The target was NusA, a probable transcription termination protein from Archaea, or possibly one domain of it. Its binding site lay mostly near the N-terminus, where a loop led into a helix beside a short strand.

Target sequence: MMELNNDDLKALSTFESLTGAQAADVLITEHAVVFLVPREDMGKAIGAKGANITRVRQAFGRQVLVFEDNSDMEQFLRALFAPIPITNINVHEKMNSKTVYVTVEEQNRGAAIGKGGERIKVQRALLQRKFGCDLKLVAH

Starting nanobody (VHH) sequence: QLQLVESGGGLVQAGGSLRLSCTASGSPDLMGWFRQGPGKEREFVAVIRVSSGRTYYVDSVKGRFTISRDNAKNTLYLQMNSLKSEDTAVYYCAAVARIGRLRLYWGKGTRVTVSS

Co-folded model of the target and the binder:
Amino acid sequence: MMELNNDDLKALSTFESLTGAQAADVLITEHAVVFLVPREDMGKAIGAKGANITRVRQAFGRQVLVFEDNSDMEQFLRALFAPIPITNINVHEKMNSKTVYVTVEEQNRGAAIGKGGERIKVQRALLQRKFGCDLKLVAH
Amino acid sequence: QLQLVESGGGLVQAGGSLRLSCTASGSPDLMGWFRQGPGKEREFVAVIRVSSGRTYYVDSVKGRFTISRDNAKNTLYLQMNSLKSEDTAVYYCAAVARIGRLRLYWGKGTRVTVSS
């Protein structure tokens, strides 16, 4: 996991101030601010009818993504890919590296990748940060 | 659990100086200061990375405030010079630590009032 910086601290502070939720991790990319939030705090993060997440998006002035933090890899991946169904998860360990193969239906390949690959890049980064694994998308 | 206790707030005249302290009960990765002025949202002031001593400040306090840390006492300081009425706020010590999971901790705050 990379060292936190001042932008991460500011993002965490703003998120907590507006929602009351404590993020378990923050990832700032070119396109989005991404928060991992414990299950018990997800309700606070979103707020009634999405009121809190709307205030967060307005405050950051950019795309904000919130995913449930989970120590179970399969549940974590299913949350990251939602609403896209995962049909199979296969973990392959070779030498000193782990690669997780996530399978989706062929019609969902594009949605899982996202425009310019931005969605799959976030999913890959979060899996690496949380579990130390590389992510490969498979479609059938 | 990480505990943060601030002290050093008070009433000071504009142009004066004040030094805030914050003692931590653990080993955070980052320590810093935020402040909340009357009717305003909490804003970032300064941060120090515990391991390297690298610092960062909000522009409005650069050259006037100095953040530092005494490693032996596990104590964070904010030296505030050339104080302005705009610096009036409750100052909060903040820390980030990875105790199982990443977590942001807050002190209860110490009040600074800068009078004309």
């Amino acid at each position: 996991m990379m060292e936190l910086n001042n932008d991460d601290l500011k993002a965490l502070s703003t998120f907590e101030s507006l929602t009351g939720a404590q993020a378990a991790d923050v990832l700032i990319t070119e396109h989005a601010v991404v928060f991992l939030v414990p299950r018990e705090d997800m309700g606070k993060a979103i707020g009634a009818k999405g009121a809190n997440i709307t205030r967060v998006r307005q405050a950051f002035g950019r795309q904000v993504l919130v995913f449930e933090d989970n120590s179970d890899m399969e549940q974590f991946l299913r949350a990251l890919f939602a609403p896209i169904p995962i049909t199979n998860i296969n973990v392959h360990e070779k030498m000193n590296s782990k690669t997780v193969y996530v399978t989706v239906e062929e019609q969902n390949r594009g949605a899982a990748i996202g425009k310019g690959g931005e969605r799959i890049k976030v999913q890959r980064a979060l899996l690496q940060r949380k579990f130390g694994c590389d992510l490969k998308l498979v479609a059938h | 659990q990480l505990q943060l206790v601030e002290s050093g707030g008070g009433l000071v005249q504009a142009g004066g100086s004040l030094r805030l302290s914050c003692t931590a009960s653990g080993s955070p990765d980052l320590m810093g200061w935020f402040r909340q002025g009357p009717g305003k949202e909490r804003e970032f002031v300064a941060v120090i990375r515990v391991s390297s001593g690298r610092t960062y400040y909000v522009d409005s306090v650069k050259g006037r405030f100095t953040i530092s840390r005494d490693n032996a006492k596990n104590t964070l300081y904010l030296q505030m010079n050339s104080l302005k009425s705009e610096d009036t706020a409750v100052y909060y010590c903040a820390a980030v630590a990875r105790i199982g999971r990443l977590r942001l901790y807050w002190g209860k705050g110490t009040r600074v009032t800068v009078s004309s």

Residues are numbered sequentially along each chain, not by an antibody scheme. Nothing was measured: every structure was predicted, and every effect on binding was judged from how a model rated the interface.

In the starting complex, the binder's Leu30, Val96 and Leu102 gathered around Leu4 in the target's N-terminal loop, while binder Arg49 paired with target Glu3. The binder's Phe34, Phe44, Val47, Tyr56, Leu104 and Trp106 lined the target helix from Asn6 to Glu16.

Trial 1 made the edit L30Y in the binder's first complementarity-determining region (CDR1), and computed binding went down sharply. Leu30 had rested against target Leu4, whereas the tyrosine variant could not be placed reliably on the target. A larger ring with a polar tip probably fitted poorly beside that leucine.

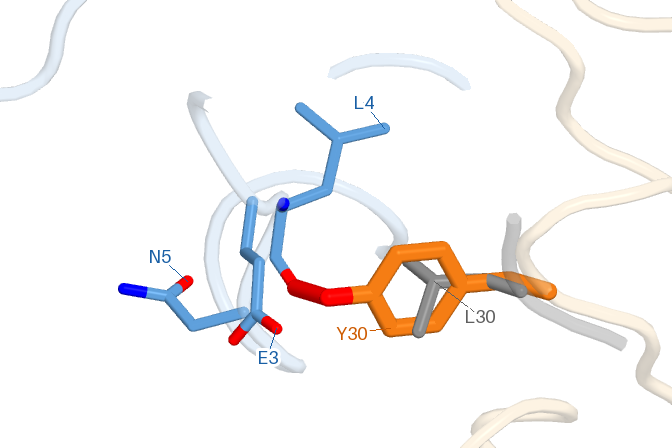
L30Y is shown near target Glu3, Leu4 and Asn5, with the old side chain gray, the new one orange and the target's residues blue. Dashes in these pictures mark polar contacts in a single prediction; the discussion ignores those that don't recur across predictions.

Trial 2, R101I in CDR3, was inferior to the starting design by the score. Arg101 had lain against target Ala24, and with isoleucine the binding arrangement became uncertain. Isoleucine can make nonpolar contacts too, so the loss suggested that arginine's reach or charge also mattered.

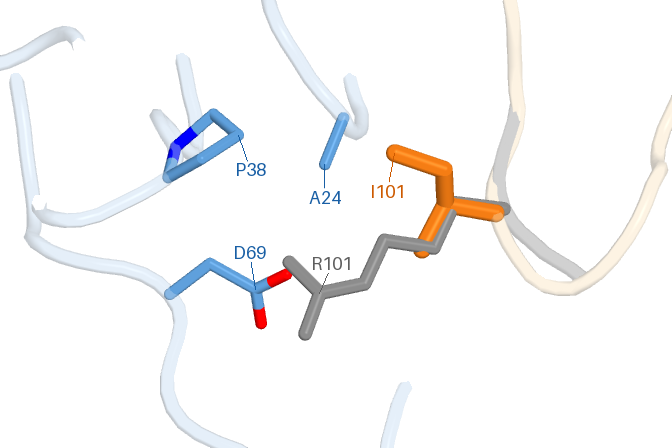
R101I is shown with target Ala24, Pro38 and Asp69.

In trial 3, V96K greatly underperformed the starting design in silico. Val96, early in CDR3, had touched target Leu4, but no dependable complex emerged with lysine. Burying a charge against a hydrophobic side chain means stripping away its water, a likely source of the penalty.

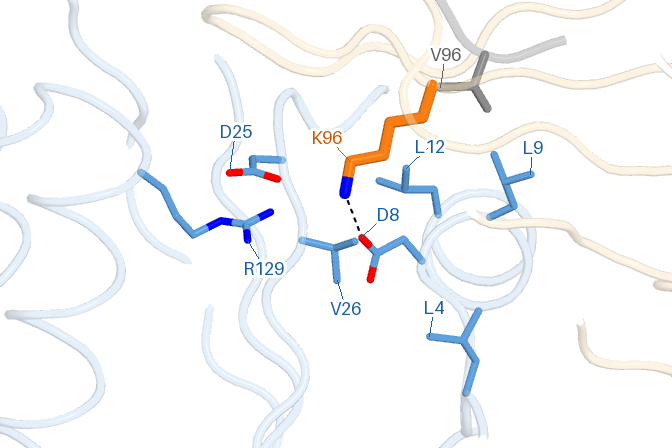
V96K appears among target residues including Leu4, Leu9, Leu12 and Asp25.

Trial 4 combined L30Y/R49D and was far inferior to the start by the score. Before the edits, binder Leu30 had met target Leu4, and Arg49 in CDR2 had formed a salt bridge with target Glu3 and a hydrogen bond to the Leu4 backbone. The variant's contacts were too uncertain to read. Because L30Y alone had already caused a large drop, the result said little about R49D.

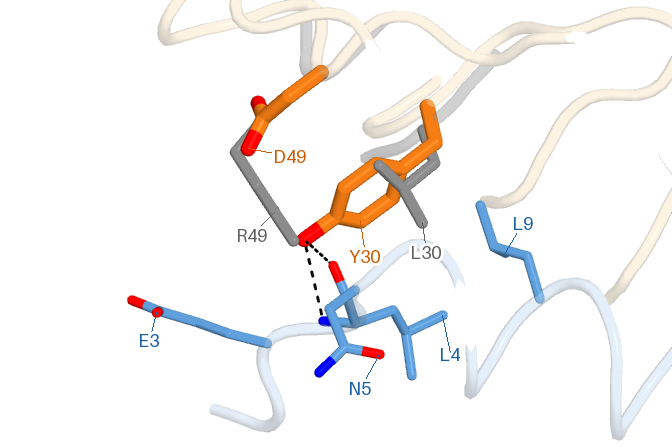
L30Y/R49D is shown beside target Glu3, Leu4, Asn5 and Leu9.

With V50W/R101Y in trial 5, computed binding stayed about level, and the starting design was retained. Neither valine nor tryptophan at binder position 50 made a lasting target contact. Tyr101 preserved the contact with target Ala24, and binder Leu30 gained one with target Asn5. The pair alone could not show whether both edits were neutral or their effects cancelled.

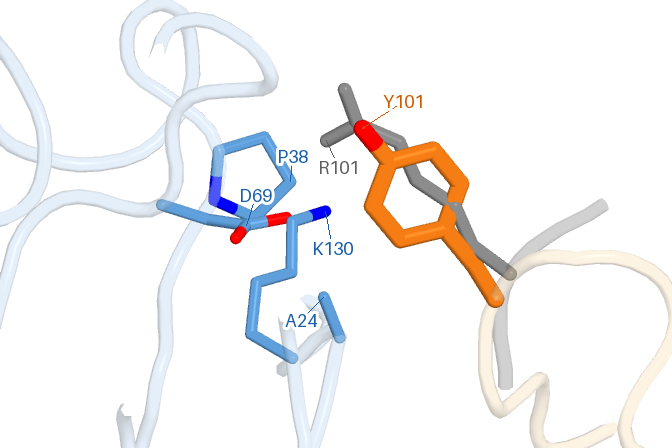
R101Y is drawn with target Ala24, Pro38, Asp69 and Lys130.

Trial 6 introduced L102E, and computed binding fell steeply. Leu102 in CDR3 had spanned target Leu4, Leu12 and Ala24, linking the loop, helix and strand of the site. The glutamate variant had no well-defined placement, plausibly because a carboxylate was ill suited to this nonpolar junction.

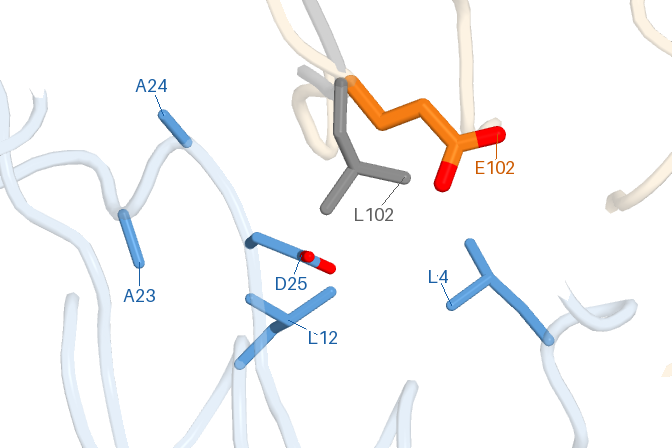
L102E is laid onto the earlier design's pose, near target Leu4, Leu12, Ala23, Ala24 and Asp25.

In trial 7, R103D underperformed the start in silico by a wide margin. Binder Arg103 had only grazed target Gln22, yet the aspartate variant yielded no trustworthy complex. So slight a contact did not explain the loss, although an effect on the shape or charge of CDR3 was possible.

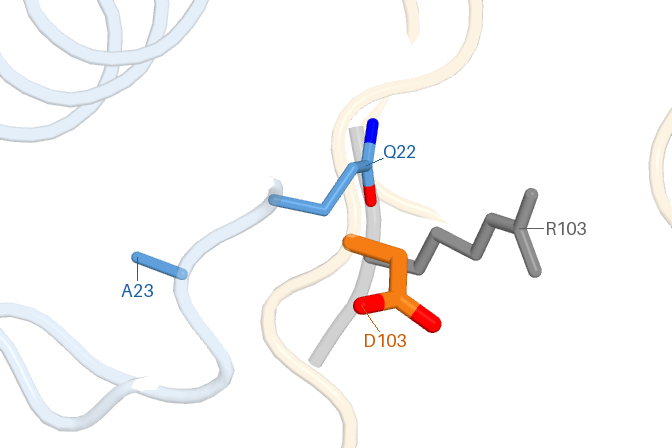
R103D is superimposed on the earlier design's pose, beside target Gln22 and Ala23.

Trial 8, V50W alone, was superior to the start by the score and became the best design so far. This CDR2 position had no persistent target contact before or after, so the contacts offered no explanation. Set beside trial 5, the result suggested that R101Y had offset a benefit from V50W.

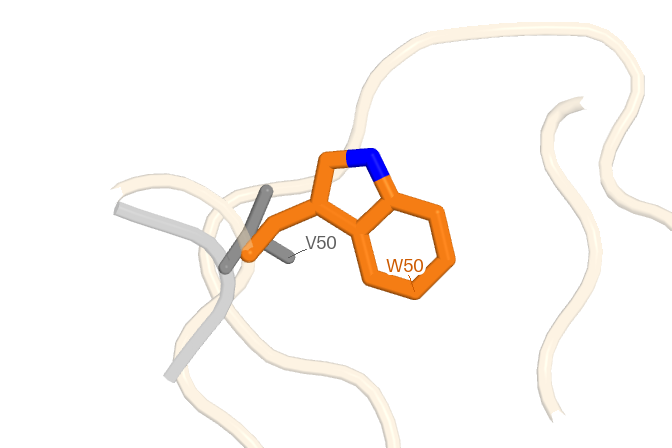
V50W is shown with no target residue close enough to be drawn.

Trial 9 added R98Y/L104T to the V50W design, and computed binding went down heavily. In that design, binder Arg98 had only brushed target Met1 and Met2, while binder Leu104 had sat against Leu12 and Ser13 of the target helix. The variant could not be positioned with confidence. Exchanging leucine for the smaller, more polar threonine may have weakened the helix contact, but neither edit was tested alone.

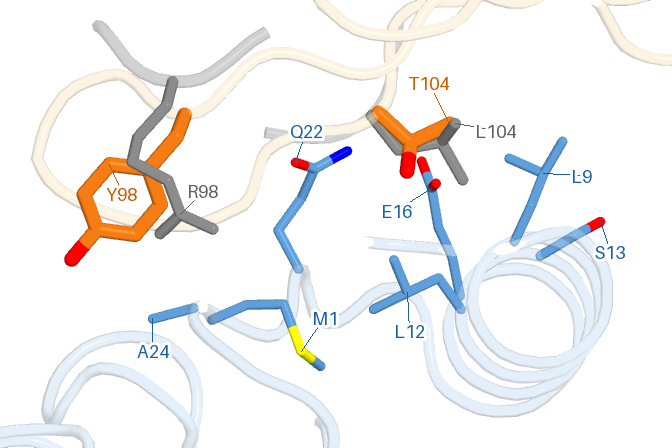
R98Y/L104T is laid onto the earlier design's pose, with target residues including Met1, Leu12, Ser13 and Gln22.

Trial 10, Y56E, performed about as well in silico as the best design so far and was not kept. Just beyond CDR2, Glu56 retained tyrosine's contact with target Asn6 and formed a salt bridge with target Lys10, but also approached the negative charge of target Asp7. Elsewhere, binder Asp29 met target Leu4, binder Val96 reached target Leu9 and Leu12, and binder Phe44 lost Leu9. Attraction and repulsion may have roughly balanced.

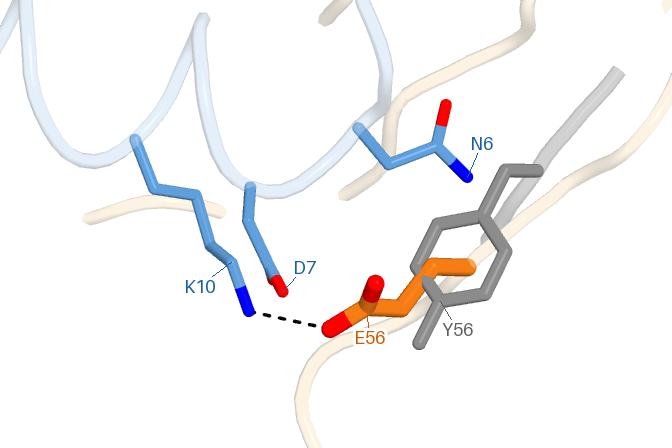
Y56E is shown with target Asn6, Asp7 and Lys10.

In trial 11, V96L outperformed the V50W design in silico and was carried forward. Valine had touched only target Leu4, whereas leucine reached Leu4, Leu9 and Leu12. Binder Arg98 also gained a salt bridge with target Asp25, and the backbones of binder Leu102 and target Ala24 formed a hydrogen bond. Binder Asp29 picked up target Leu4, while binder Phe44 lost target Leu9. The longer side chain probably filled the hydrophobic patch more completely, without the charge that lysine had brought.

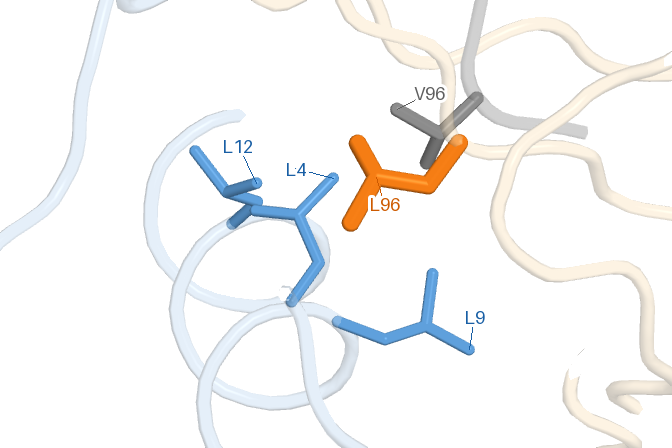
V96L is drawn beside target Leu4, Leu9 and Leu12.

Trial 12 applied R49D to the V50W/V96L design, and computed binding was essentially unchanged, so arginine stayed. Binder Arg49 had packed against target Glu3, formed a salt bridge with it and donated a hydrogen bond to the Leu4 backbone. Aspartate merely skimmed Leu4. Those polar contacts apparently added little, perhaps because water could replace them, which fitted L30Y being the main liability in trial 4.

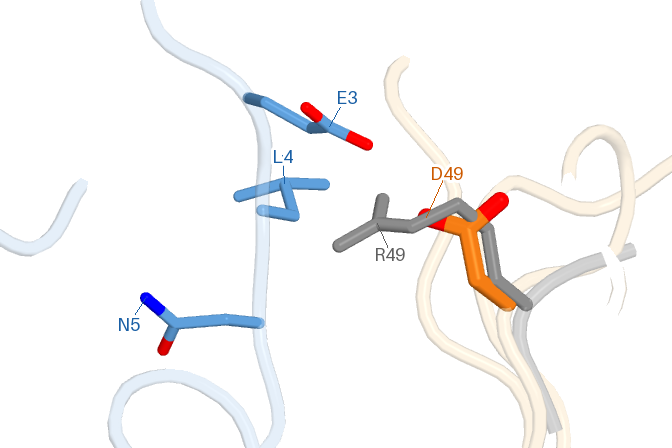
R49D appears with target Glu3, Leu4 and Asn5.

Trial 13 repeated R103D, now on V50W/V96L, and the variant was far inferior by the score. Binder Arg103 had no consistent target contact in this background, but aspartate again left the complex poorly defined. The repeated loss pointed to an indirect role that the contacts did not reveal.

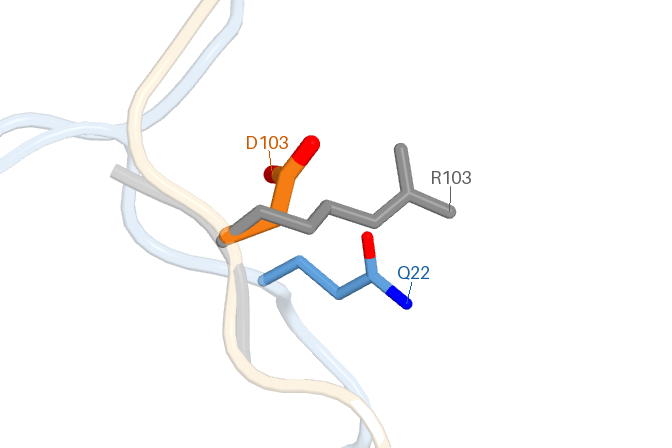
R103D is overlaid on the earlier design's pose, near target Gln22.

With L30W in trial 14, computed binding dropped far below that of the best design so far. Binder Leu30 had fitted against target Leu4 and Asn5, and the tryptophan variant had no reliable orientation. As with tyrosine, a bulky aromatic group seemed to exceed the room available.

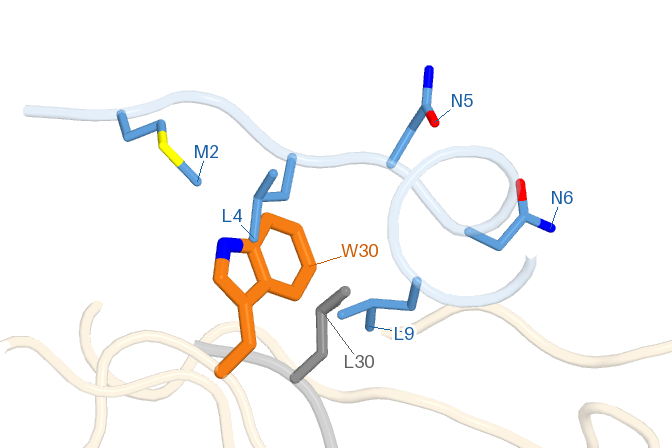
L30W is shown among target Met2, Leu4, Asn5, Asn6 and Leu9.

Trial 15, P28T/A97V, was superior by the score, and both edits joined V50W/V96L in the best design so far. Neither position 28 in CDR1 nor position 97 in CDR3 steadily touched the target, before or after, and binder Leu104 lost its contact with target Ser13. The contacts therefore did not account for the gain. Altered loop conformations were one possibility, and neither edit could be credited separately.

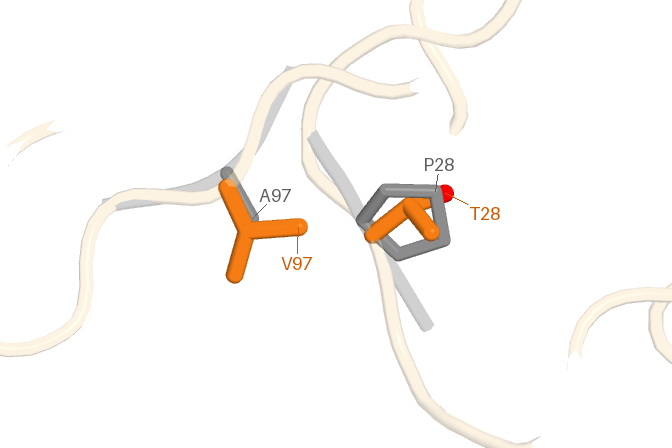
P28T/A97V is shown with no target residue near enough to be drawn.

In trial 16, D29L underperformed the best design so far in silico. Both aspartate and leucine at this CDR1 position touched target Leu4. Binder Leu104 regained target Ser13, but binder Leu96 lost target Leu9. The edit may have shifted the central packing, outweighing any benefit of a more hydrophobic neighbor for Leu4.

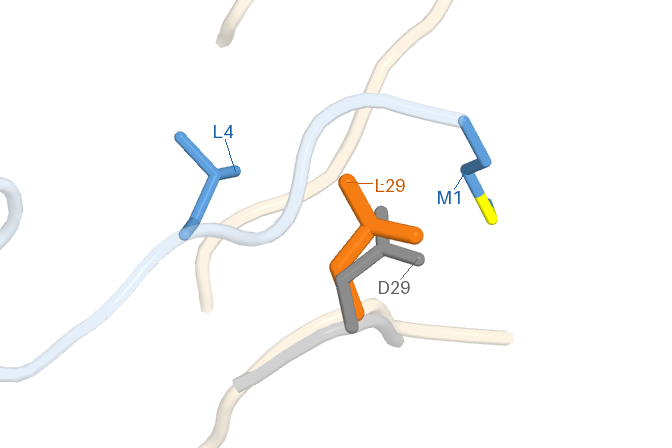
D29L is drawn with target Met1 and Leu4.

Trial 17 made the edit L30I, and computed binding went down sharply. Isoleucine kept leucine's contacts with target Leu4 and Asn5 and added Leu9, while binder Arg49 gained a contact with target Asn5. These additions did not explain the decline. Isoleucine matches leucine in size but branches closer to the backbone, so, taken with the tyrosine and tryptophan variants, it suggested that position 30 depended on leucine's particular shape.

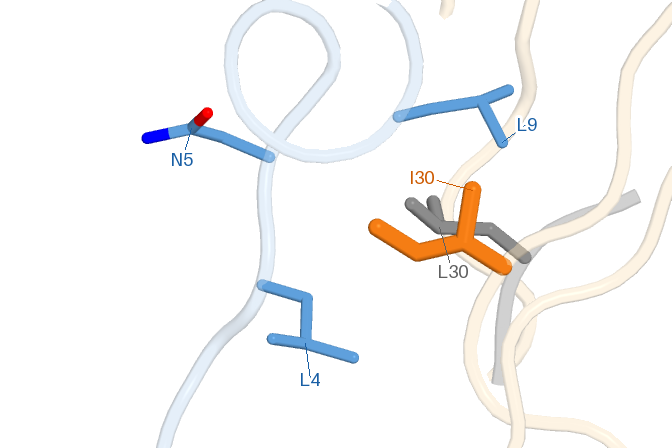
L30I is shown beside target Leu4, Asn5 and Leu9.

The best design overall came from trial 15 and carried P28T/V50W/V96L/A97V. It was far superior to the start by the score, and its interface was predicted with moderate confidence.

Final sequence: QLQLVESGGGLVQAGGSLRLSCTASGSTDLMGWFRQGPGKEREFVAVIRWSSGRTYYVDSVKGRFTISRDNAKNTLYLQMNSLKSEDTAVYYCAALVRIGRLRLYWGKGTRVTVSS

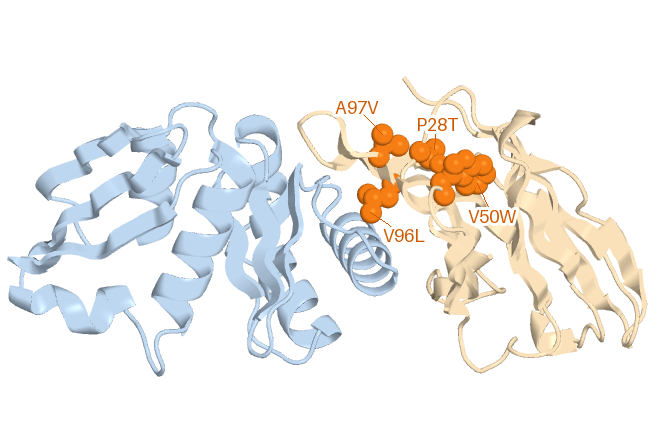
The whole final complex is shown with the target pale blue, the binder pale orange and the side chains that differ from the start as orange spheres.

Against this target, the predictions favored closely fitted aliphatic side chains over the patch formed by target Leu4, Leu9 and Leu12. Leucine was the best residue tried at binder positions 30, 96 and 102. Around that center, the binder's Phe34, Phe44, Val47, Leu104 and Trp106 covered the helix with nonpolar and aromatic groups, though none was varied alone. Hydrogen bonds tied the backbones of binder Leu102 and Leu104 to target Ala24 and Gln22, respectively, and binder Trp106 to target Glu16.

At the edges, the predictions favored keeping binder Asp29, Arg103 and Arg101, the last of which met target Ala24 and Pro38 and formed a salt bridge with Asp69 in the final model. They also favored Trp50 and the Thr28/Val97 pair, despite their lack of steady target contacts. Salt bridges alone were a poor guide, since losing one at binder position 49 or gaining one at 56 left computed binding about the same. The changes to avoid were aromatic residues or isoleucine at 30, charges such as lysine at 96 or glutamate at 102, aspartate at 103 and the R98Y/L104T pair, along with the less costly isoleucine at 101 and leucine at 29.